Target, the transcriptional regulatory protein PrrA from Beijerinckia sp. L45: MELIARIEALLRRPAESRETTLRVGPLELDLIGRTVKRGDRVIDLLPREFRLLEYMMQRSDQVLTRAMLLEEVWNYKFVPATNPVDVHMGRLRHKVDGPDDVPMIHNVRGAGFILRAGP

Starting design, a 65-residue minibinder with two helices: SMSLEDKIKEVLEEIEIVLKPMDELEKNGDVDEEAKRFMMRMHRKDLKELIEILKKLIEKLEEQQ

Structure prediction before any mutation:
Amino acid sequence: MELIARIEALLRRPAESRETTLRVGPLELDLIGRTVKRGDRVIDLLPREFRLLEYMMQRSDQVLTRAMLLEEVWNYKFVPATNPVDVHMGRLRHKVDGPDDVPMIHNVRGAGFILRAGP
Amino acid sequence: SMSLEDKIKEVLEEIEIVLKPMDELEKNGDVDEEAKRFMMRMHRKDLKELIEILKKLIEKLEEQQ
Repeated sequence: MELIARIEALLRRPAESRETTLRVGPLELDLIGRTVKRGDRVIDLLPREFRLLEYMMQRSDQVLTRAMLLEEVWNYKFVPATNPVDVHMGRLRHKVDGPDDVPMIHNVRGAGFILRAGP
Repeated sequence: SMSLEDKIKEVLEEIEIVLKPMDELEKNGDVDEEAKRFMMRMHRKDLKELIEILKKLIEKLEEQQ
């Protein structure tokens, strides 16, 4: 009984942390309701912006290349003639990092982008 | 702080961004057919979501009148 219950407990995910919500510092993303907030500020994202933020939050503190982002968010297996990553990243940064906020989304020159909770 | 009109413009711009790769993909003869079908399905899903968002914004605009 105790061993089986222990295994079941280890396999059970907390409803708040893994199945429904991503959290990086003040930033919280609800996978079920598809809502985003930074502290008390609700952030309205378009579908591709939401997927971009979700991917970056799942890989917080990792440098994410434009090629990785194209494949995972835009489903491109090939390099397109236009560069959608920079346009969407600009929109996302503007929405997530307000003028009085500590920036969370950073450009890593020559490498890509990174999301992190603090400086 | 975005007006309803600004939100509609943003959605219309995003629709254009989605449509462009759909057109490029349709014309690209070097893409494997299975990969092309998958990518087109994903773009169509994104477009459908954007159309629903646009419809709701237009409804809000009409309610203000």

The site includes a stretch of the target from V42 to E49, a mostly loop segment from W74 to N83 that is rich in aromatic residues, and a helical face carrying P84, V87, H88, R91 and K95. At the start, binder helix 1 runs along this face and reaches target L46, R48, Y76 and T82, while helix 2 meets target P47, R48, R51, N75 and Y76.

All structures and binding effects here are computed, not measured. Each trial edits the incumbent, meaning the best design so far, and is compared with it.

## Trial 1: F38S/M39L

In binder helix 2, F38 only grazes target N75, and M39 rests against target Y76. Should F38S/M39L go into the affinity-maturation round?

Result: Yes; it is predicted to boost binding greatly, and the variant becomes the incumbent. S38 makes no lasting contact, while L39 lies against target N75, Y76 and F78. Elsewhere, binder K7 gains a salt bridge to target D44 and binder M42 meets target R48 and W74, although binder I17, V18 and P21 lose some packing. Leucine may fit the aromatic loop better, and removing phenylalanine may let the helix settle, but neither edit can be credited alone.

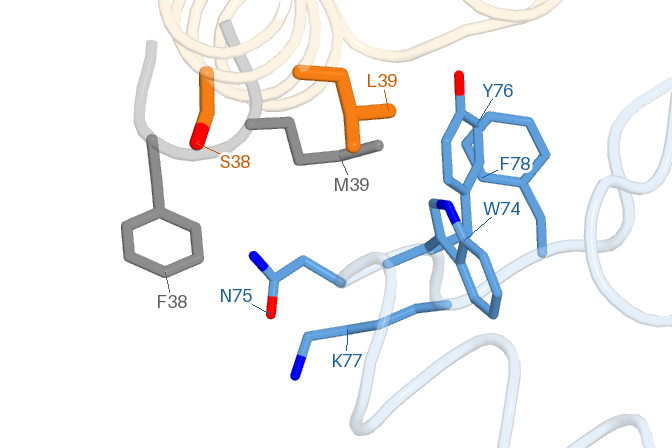
F38S/M39L beside target N75, Y76 and F78, with old side chains gray, new ones orange and target residues blue. These views use one predicted model apiece and draw its polar contacts as dashes; some don't hold up in repeat predictions, and the text doesn't count them.

## Trial 2: K7E/E10K

In binder helix 1, K7 pairs with target D44. Binder E10 touches target L46 and forms a salt bridge with K95, close to the like charge of target E49. What happens to binding when the binder carries K7E/E10K?

Result: Predicted binding deteriorates sharply, and the incumbent stays. The variant has no reliable bound model, so its contacts are unknown. Judging from the earlier arrangement, target D44 could repel E7 and target K95 could repel K10.

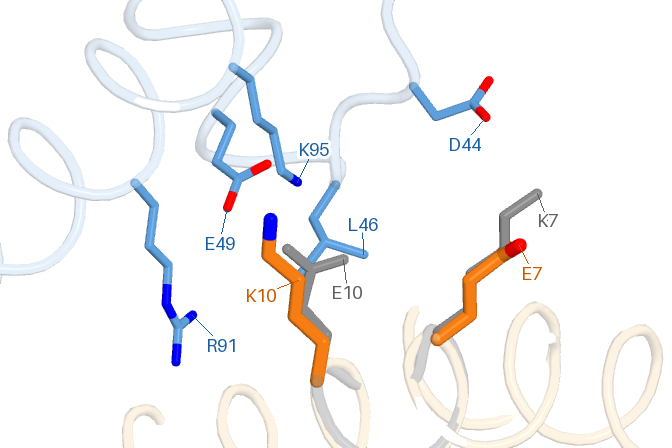
K7E/E10K laid onto the earlier design's pose, near target D44, L46, E49 and K95.

## Trial 3: P21L

Binder P21, within helix 1, makes only glancing contact with target Y76. Does P21L make this binder stickier to the target?

Result: Yes, it is predicted to be stickier, and P21L is carried forward. L21 sits against target P80 and T82. Binder E24 now touches target A81 and T82 and hydrogen bonds to the A81 backbone. Leucine offers more nonpolar reach and restores the backbone NH that proline lacks, so both packing and a more regular helix may contribute.

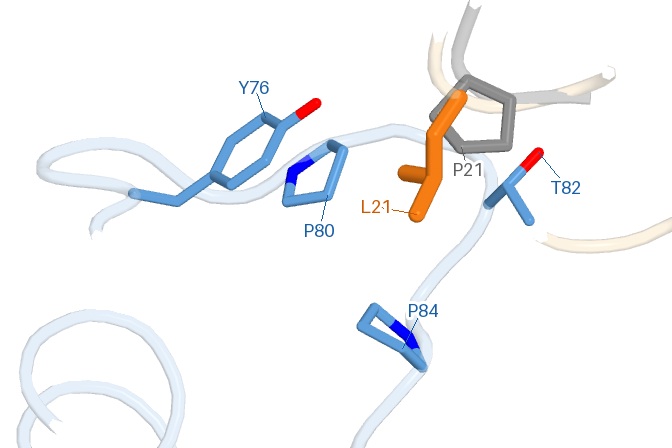
P21L with target Y76, P80, T82 and P84.

## Trial 4: E10D/I17F

In binder helix 1, E10 still touches target L46 and pairs with K95, while I17 lies on target V87 and H88. How does E10D/I17F affect recognition of the target?

Result: Predicted recognition improves, and both edits join the incumbent. D10 keeps the glutamate's contacts, and F17 spreads across target T82, P84, V87 and H88. Binder M2 and K7 gain packing against target D44, with M2 adding a backbone hydrogen bond. Binder E13 loses its salt bridge to target R91, and binder E24 its packing on target T82. The ring's broader coverage is a plausible cause of the gain, though the shorter acid may also matter.

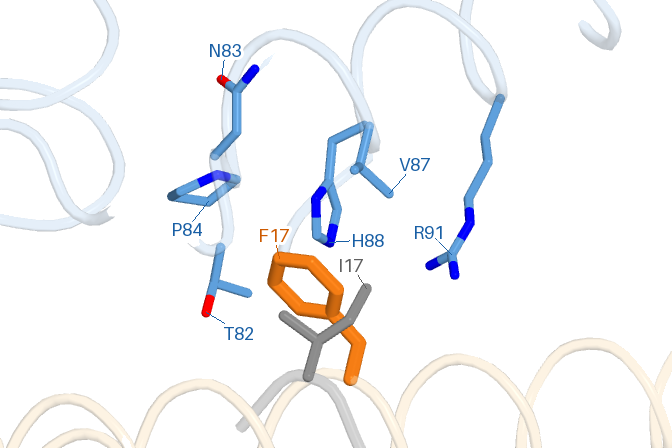
I17F among target T82, P84, V87 and H88.

## Trial 5: K20T/E49L

Binder K20 in helix 1 leans on target T82, and binder E49 in helix 2 leans on target P47. Should K20T/E49L go into the affinity-maturation round?

Result: Optional; computed binding seems unaffected, and the incumbent stays. T20 only brushes T82, while L49 keeps the contact with P47. The carbon portion of glutamate may already supply what this proline needs, or small opposing effects may cancel.

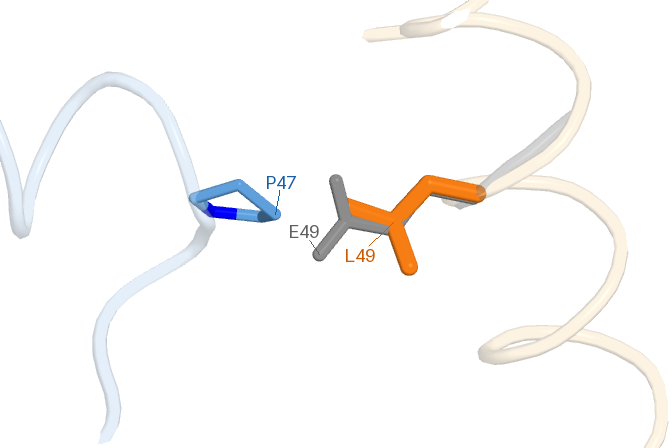
Binder edit E49L next to target P47.

## Trial 6: L21M

Binder L21 in helix 1 now nestles among target Y76, P80, T82 and P84. What happens to binding when the binder carries L21M?

Result: Binding is predicted to stay level, so leucine remains. M21 exchanges target P80 for W74 and keeps the other partners, while binder E24 regains packing on target T82. This patch appears to accept either nonpolar side chain, as they are similar in size.

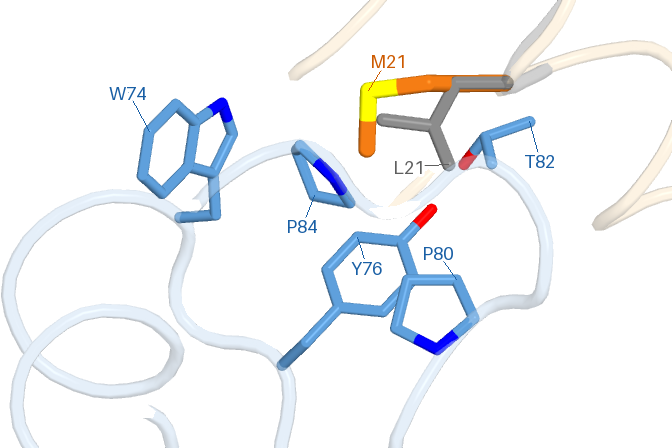
L21M with target W74, Y76, P80, T82 and P84.

## Trial 7: V11N

Binder V11 in helix 1 scarcely reaches target L46. Does V11N make the binder stickier?

Result: No, it is modelled as about equally sticky, and the edit is not kept. N11 is just as loosely associated with L46. With little packing to lose, a polar replacement probably costs little.

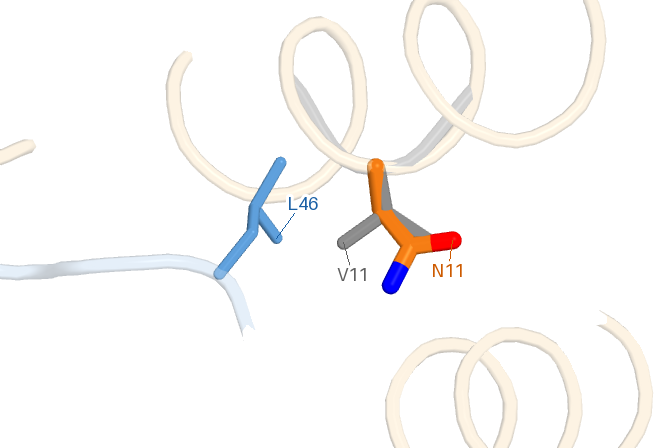
V11N near target L46.

## Trial 8: E13D/E62K

Binder E13 in helix 1 now only skims target R91, and binder E62 in helix 2 has no persistent target contact. What does E13D/E62K do to recognition?

Result: Predicted recognition looks essentially the same, and the incumbent stands. D13 also skims R91, and K62 finds no steady partner. Both positions seem too peripheral for the shorter acid or the charge reversal to register.

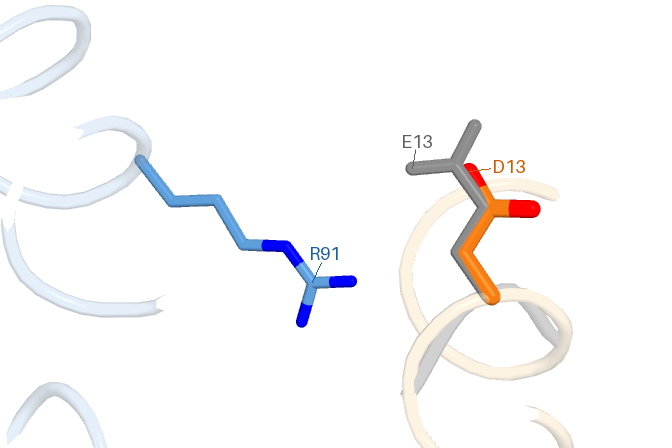
E13D beside target R91.

## Trial 9: K7L

Binder K7, early in helix 1, lies against target D44 and forms a salt bridge with it. Is K7L worth including in affinity maturation?

Result: Optional; modelled binding seems unaffected, and lysine stays. L7 still lies against D44 but cannot pair with its charge. The salt bridge therefore appears dispensable, as is common when water competes for both partners.

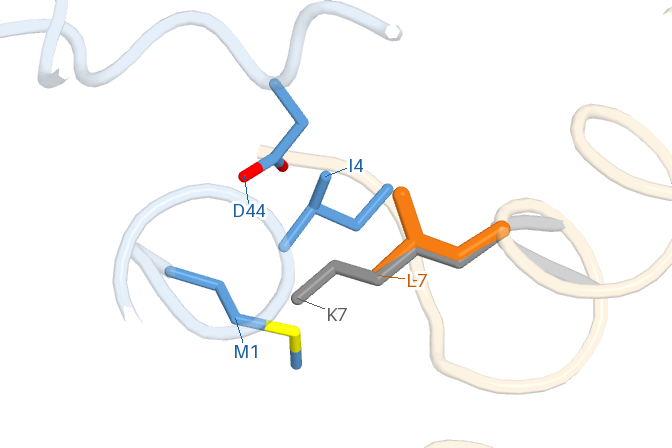
K7L near target M1, I4 and D44, with the old binder laid onto the new pose.

## Trial 10: S1G

S1, in the loop at the binder's N terminus, lightly touches target V42 and D44. What happens to binding with S1G?

Result: Binding is expected to stay level, and the incumbent is unchanged. G1 has the same faint contacts, suggesting that the serine hydroxyl adds little.

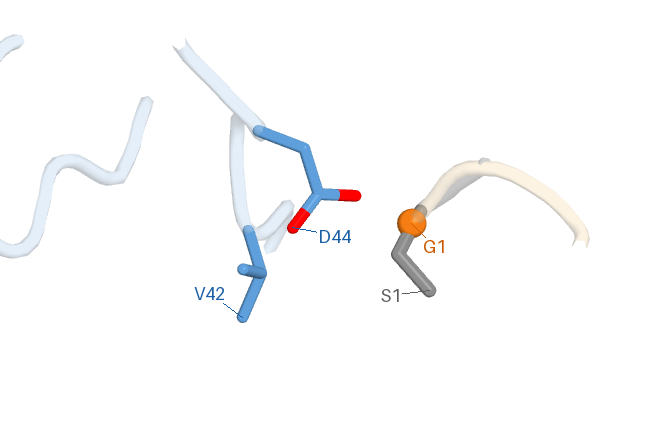
S1G near target V42 and D44.

## Trial 11: E13N

Binder E13 carries a negative charge on helix 1, just within reach of target R91. Does E13N make the binder stickier?

Result: No, it is predicted to be about equally sticky, so E13 stays. Neutral N13 remains at the fringe of R91, which suggests that a charge is unnecessary at this binder position.

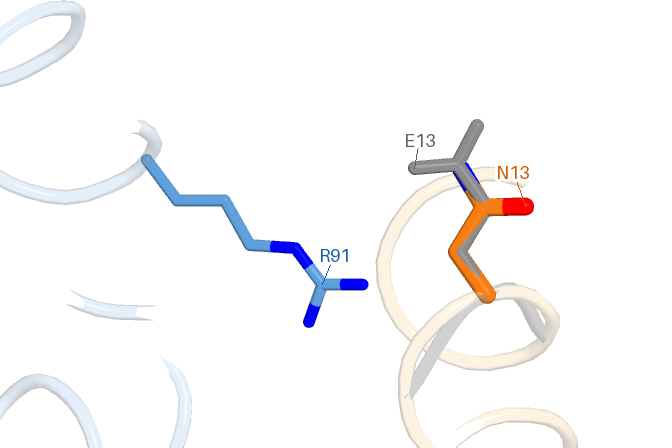
E13N beside target R91.

## Trial 12: S1K/E13D

The binder's terminal S1 grazes target V42 and D44, and its helix 1 residue E13 grazes target R91. How well does the binder recognise the target with S1K/E13D?

Result: Computed recognition looks essentially the same, and neither edit is kept. K1 has no stable contact, and D13 stays marginal. Binder M2 loses its hydrogen bond and packing with target D44, and binder K20 loses its packing on target T82, so these contacts probably contribute little.

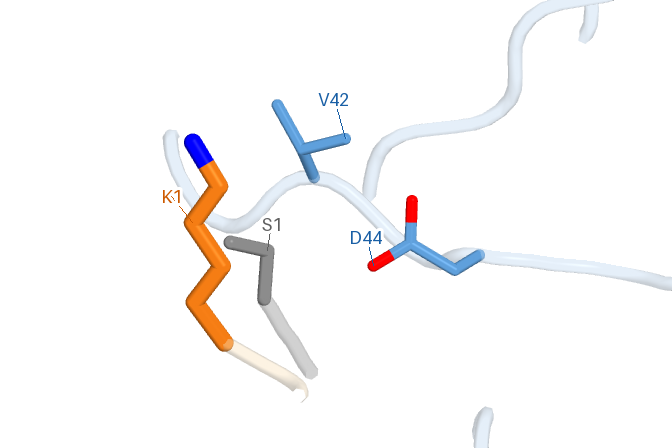
S1K with target V42 and D44.

## Trial 13: E14F

Binder E14 in helix 1 rests on target L46 and H88, hydrogen bonds to H88 and forms a salt bridge with R91. Should E14F go into the affinity-maturation round?

Result: No; it is predicted to undermine binding severely, and E14 is retained. F14 touches target L46, E49, H88 and R91, but makes neither polar bond. Binder D10 gains a salt bridge to R91 and leaves L46, which binder V11 now meets, while binder M2 loses target D44. Nonpolar contact apparently cannot replace an acid matched to the histidine and arginine, and the ring's bulk may disturb its neighbours.

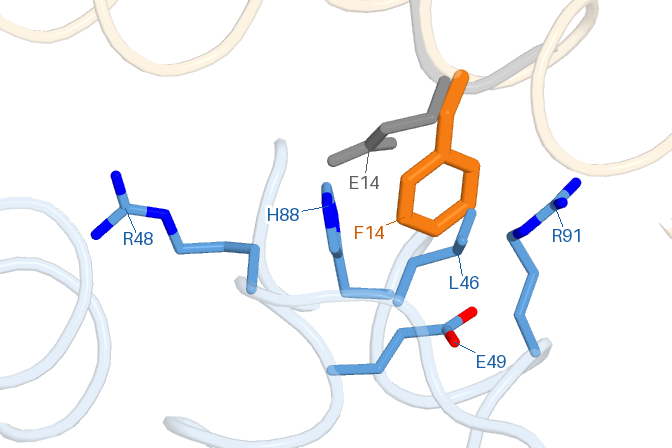
E14F among target L46, E49, H88 and R91.

## Trial 14: E13D/E24W

In binder helix 1, E13 hardly meets target R91. Binder E24 sits against target P80 and A81, hydrogen bonding to the backbone of A81 and T82 and to the T82 side chain. What happens to binding when the binder carries E13D/E24W?

Result: Predicted binding stays level, and the incumbent holds. D13 remains peripheral. W24 gives up the hydrogen bonds and lies across target F78, P80 and A81, while binder L25 gains contact with target Y76 and F78. The added packing may offset the lost polar bonds.

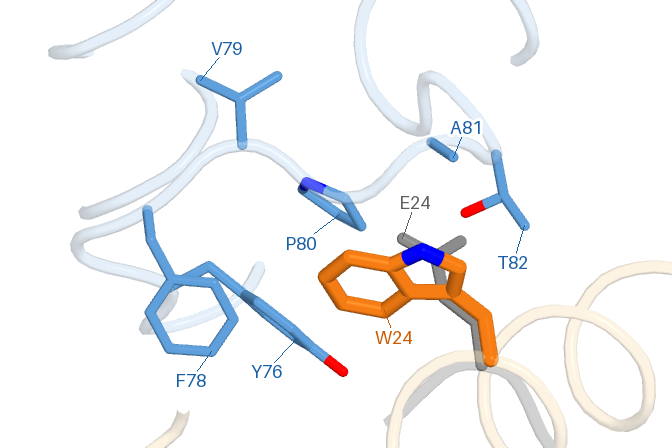
E24W beside target Y76, F78, P80, A81 and T82.

## Trial 15: D10L/E14R

Binder D10 and E14, a turn apart on helix 1, both touch target L46. They pair with target K95 and R91 respectively, and E14 also hydrogen bonds to target H88. Does D10L/E14R make the binder stickier?

Result: No, it is predicted to be far less sticky, and both edits are dropped. No trustworthy bound arrangement emerges from which to read contacts. Removing both acids and bringing a positive charge near R91 probably spoils the charge match, though the separate effects are unknown.

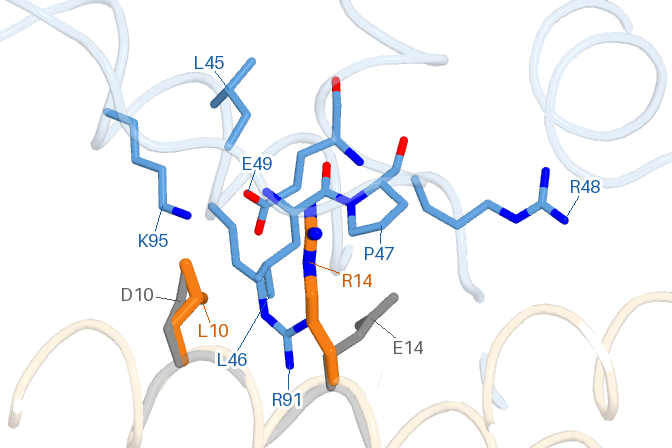
D10L/E14R laid onto the earlier design's pose, near target L46, E49, R91 and K95.

## Trial 16: K20H

Binder K20 in helix 1 rests against target T82. What effect does K20H have on recognition?

Result: Modelled recognition looks essentially the same, so K20 stays. H20 touches T82 and adds a hydrogen bond to it, and binder E24 also settles against T82. However, binder L21 loses packing with target Y76 and P80, and E24 with P80. Gains and losses may balance.

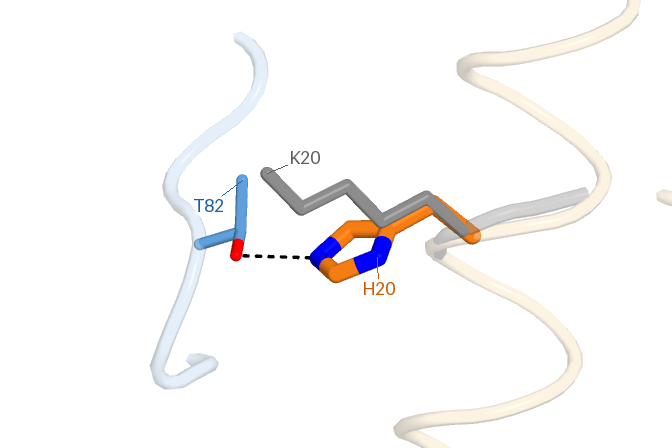
K20H next to target T82.

## Trial 17: K7R/E24D

Toward opposite ends of binder helix 1, K7 touches and pairs with target D44, while E24 contacts target P80 and A81 and hydrogen bonds to A81 and T82. Does K7R/E24D belong in the affinity-maturation round?

Result: Optional; predicted binding seems unaffected, and the incumbent stays. R7 touches D44 without a salt bridge. D24 loses P80 and A81 but keeps hydrogen bonds to the backbone and side chain of T82, which may be enough for this part of the loop.

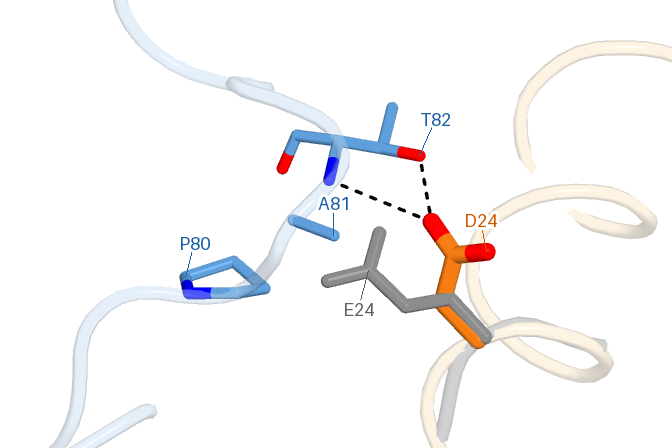
E24D with target P80, A81 and T82.

## The resulting design

The best design overall carries E10D/I17F/P21L/F38S/M39L, from trials 1, 3 and 4, and is predicted to bind far better than the starting design.

Its sequence: SMSLEDKIKDVLEEIEFVLKLMDELEKNGDVDEEAKRSLMRMHRKDLKELIEILKKLIEKLEEQQ

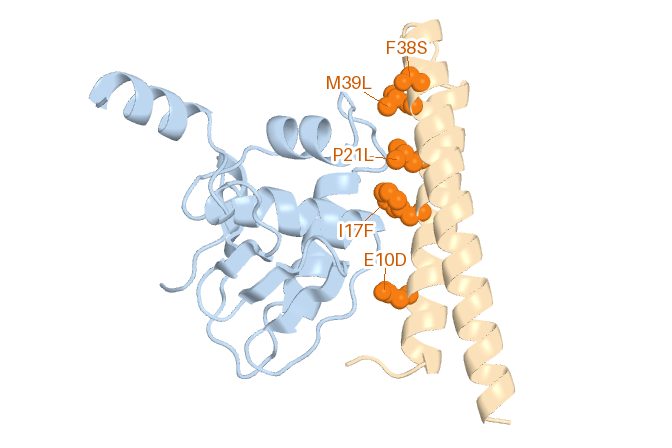
The whole final complex, with the target pale blue, the binder pale orange and the side chains that differ from the start as orange spheres.

## What this target wants

The predictions favor acids at binder positions 10 and 14, facing target K95, R91 and H88. The case is clearest for E14, where phenylalanine alone causes a large predicted loss. At position 10, aspartate and glutamate make the same contacts, and the evidence for needing an acid comes only from paired edits.

They also favor nonpolar side chains against the target's aromatic loop and the adjoining helix: binder F17 on target T82, P84, V87 and H88, leucine or methionine at binder position 21, and binder L39 on target N75, Y76 and F78. Only the gain from P21L is isolated, since F17 arrives with D10 and L39 with the small S38. In helix 2, binder M42, H43, D46 and I53 engage target W74, Y76, R48 and P47 respectively, but no trial tests them.

Binder positions 1, 7, 11, 13, 20, 24, 49 and 62 each tolerate some substitution without a predicted gain. What the predictions argue against is proline at binder position 21, a bulky aromatic in place of E14, and the pairs K7E/E10K and D10L/E14R, which remove acids facing the target's basic residues and bring like charges together.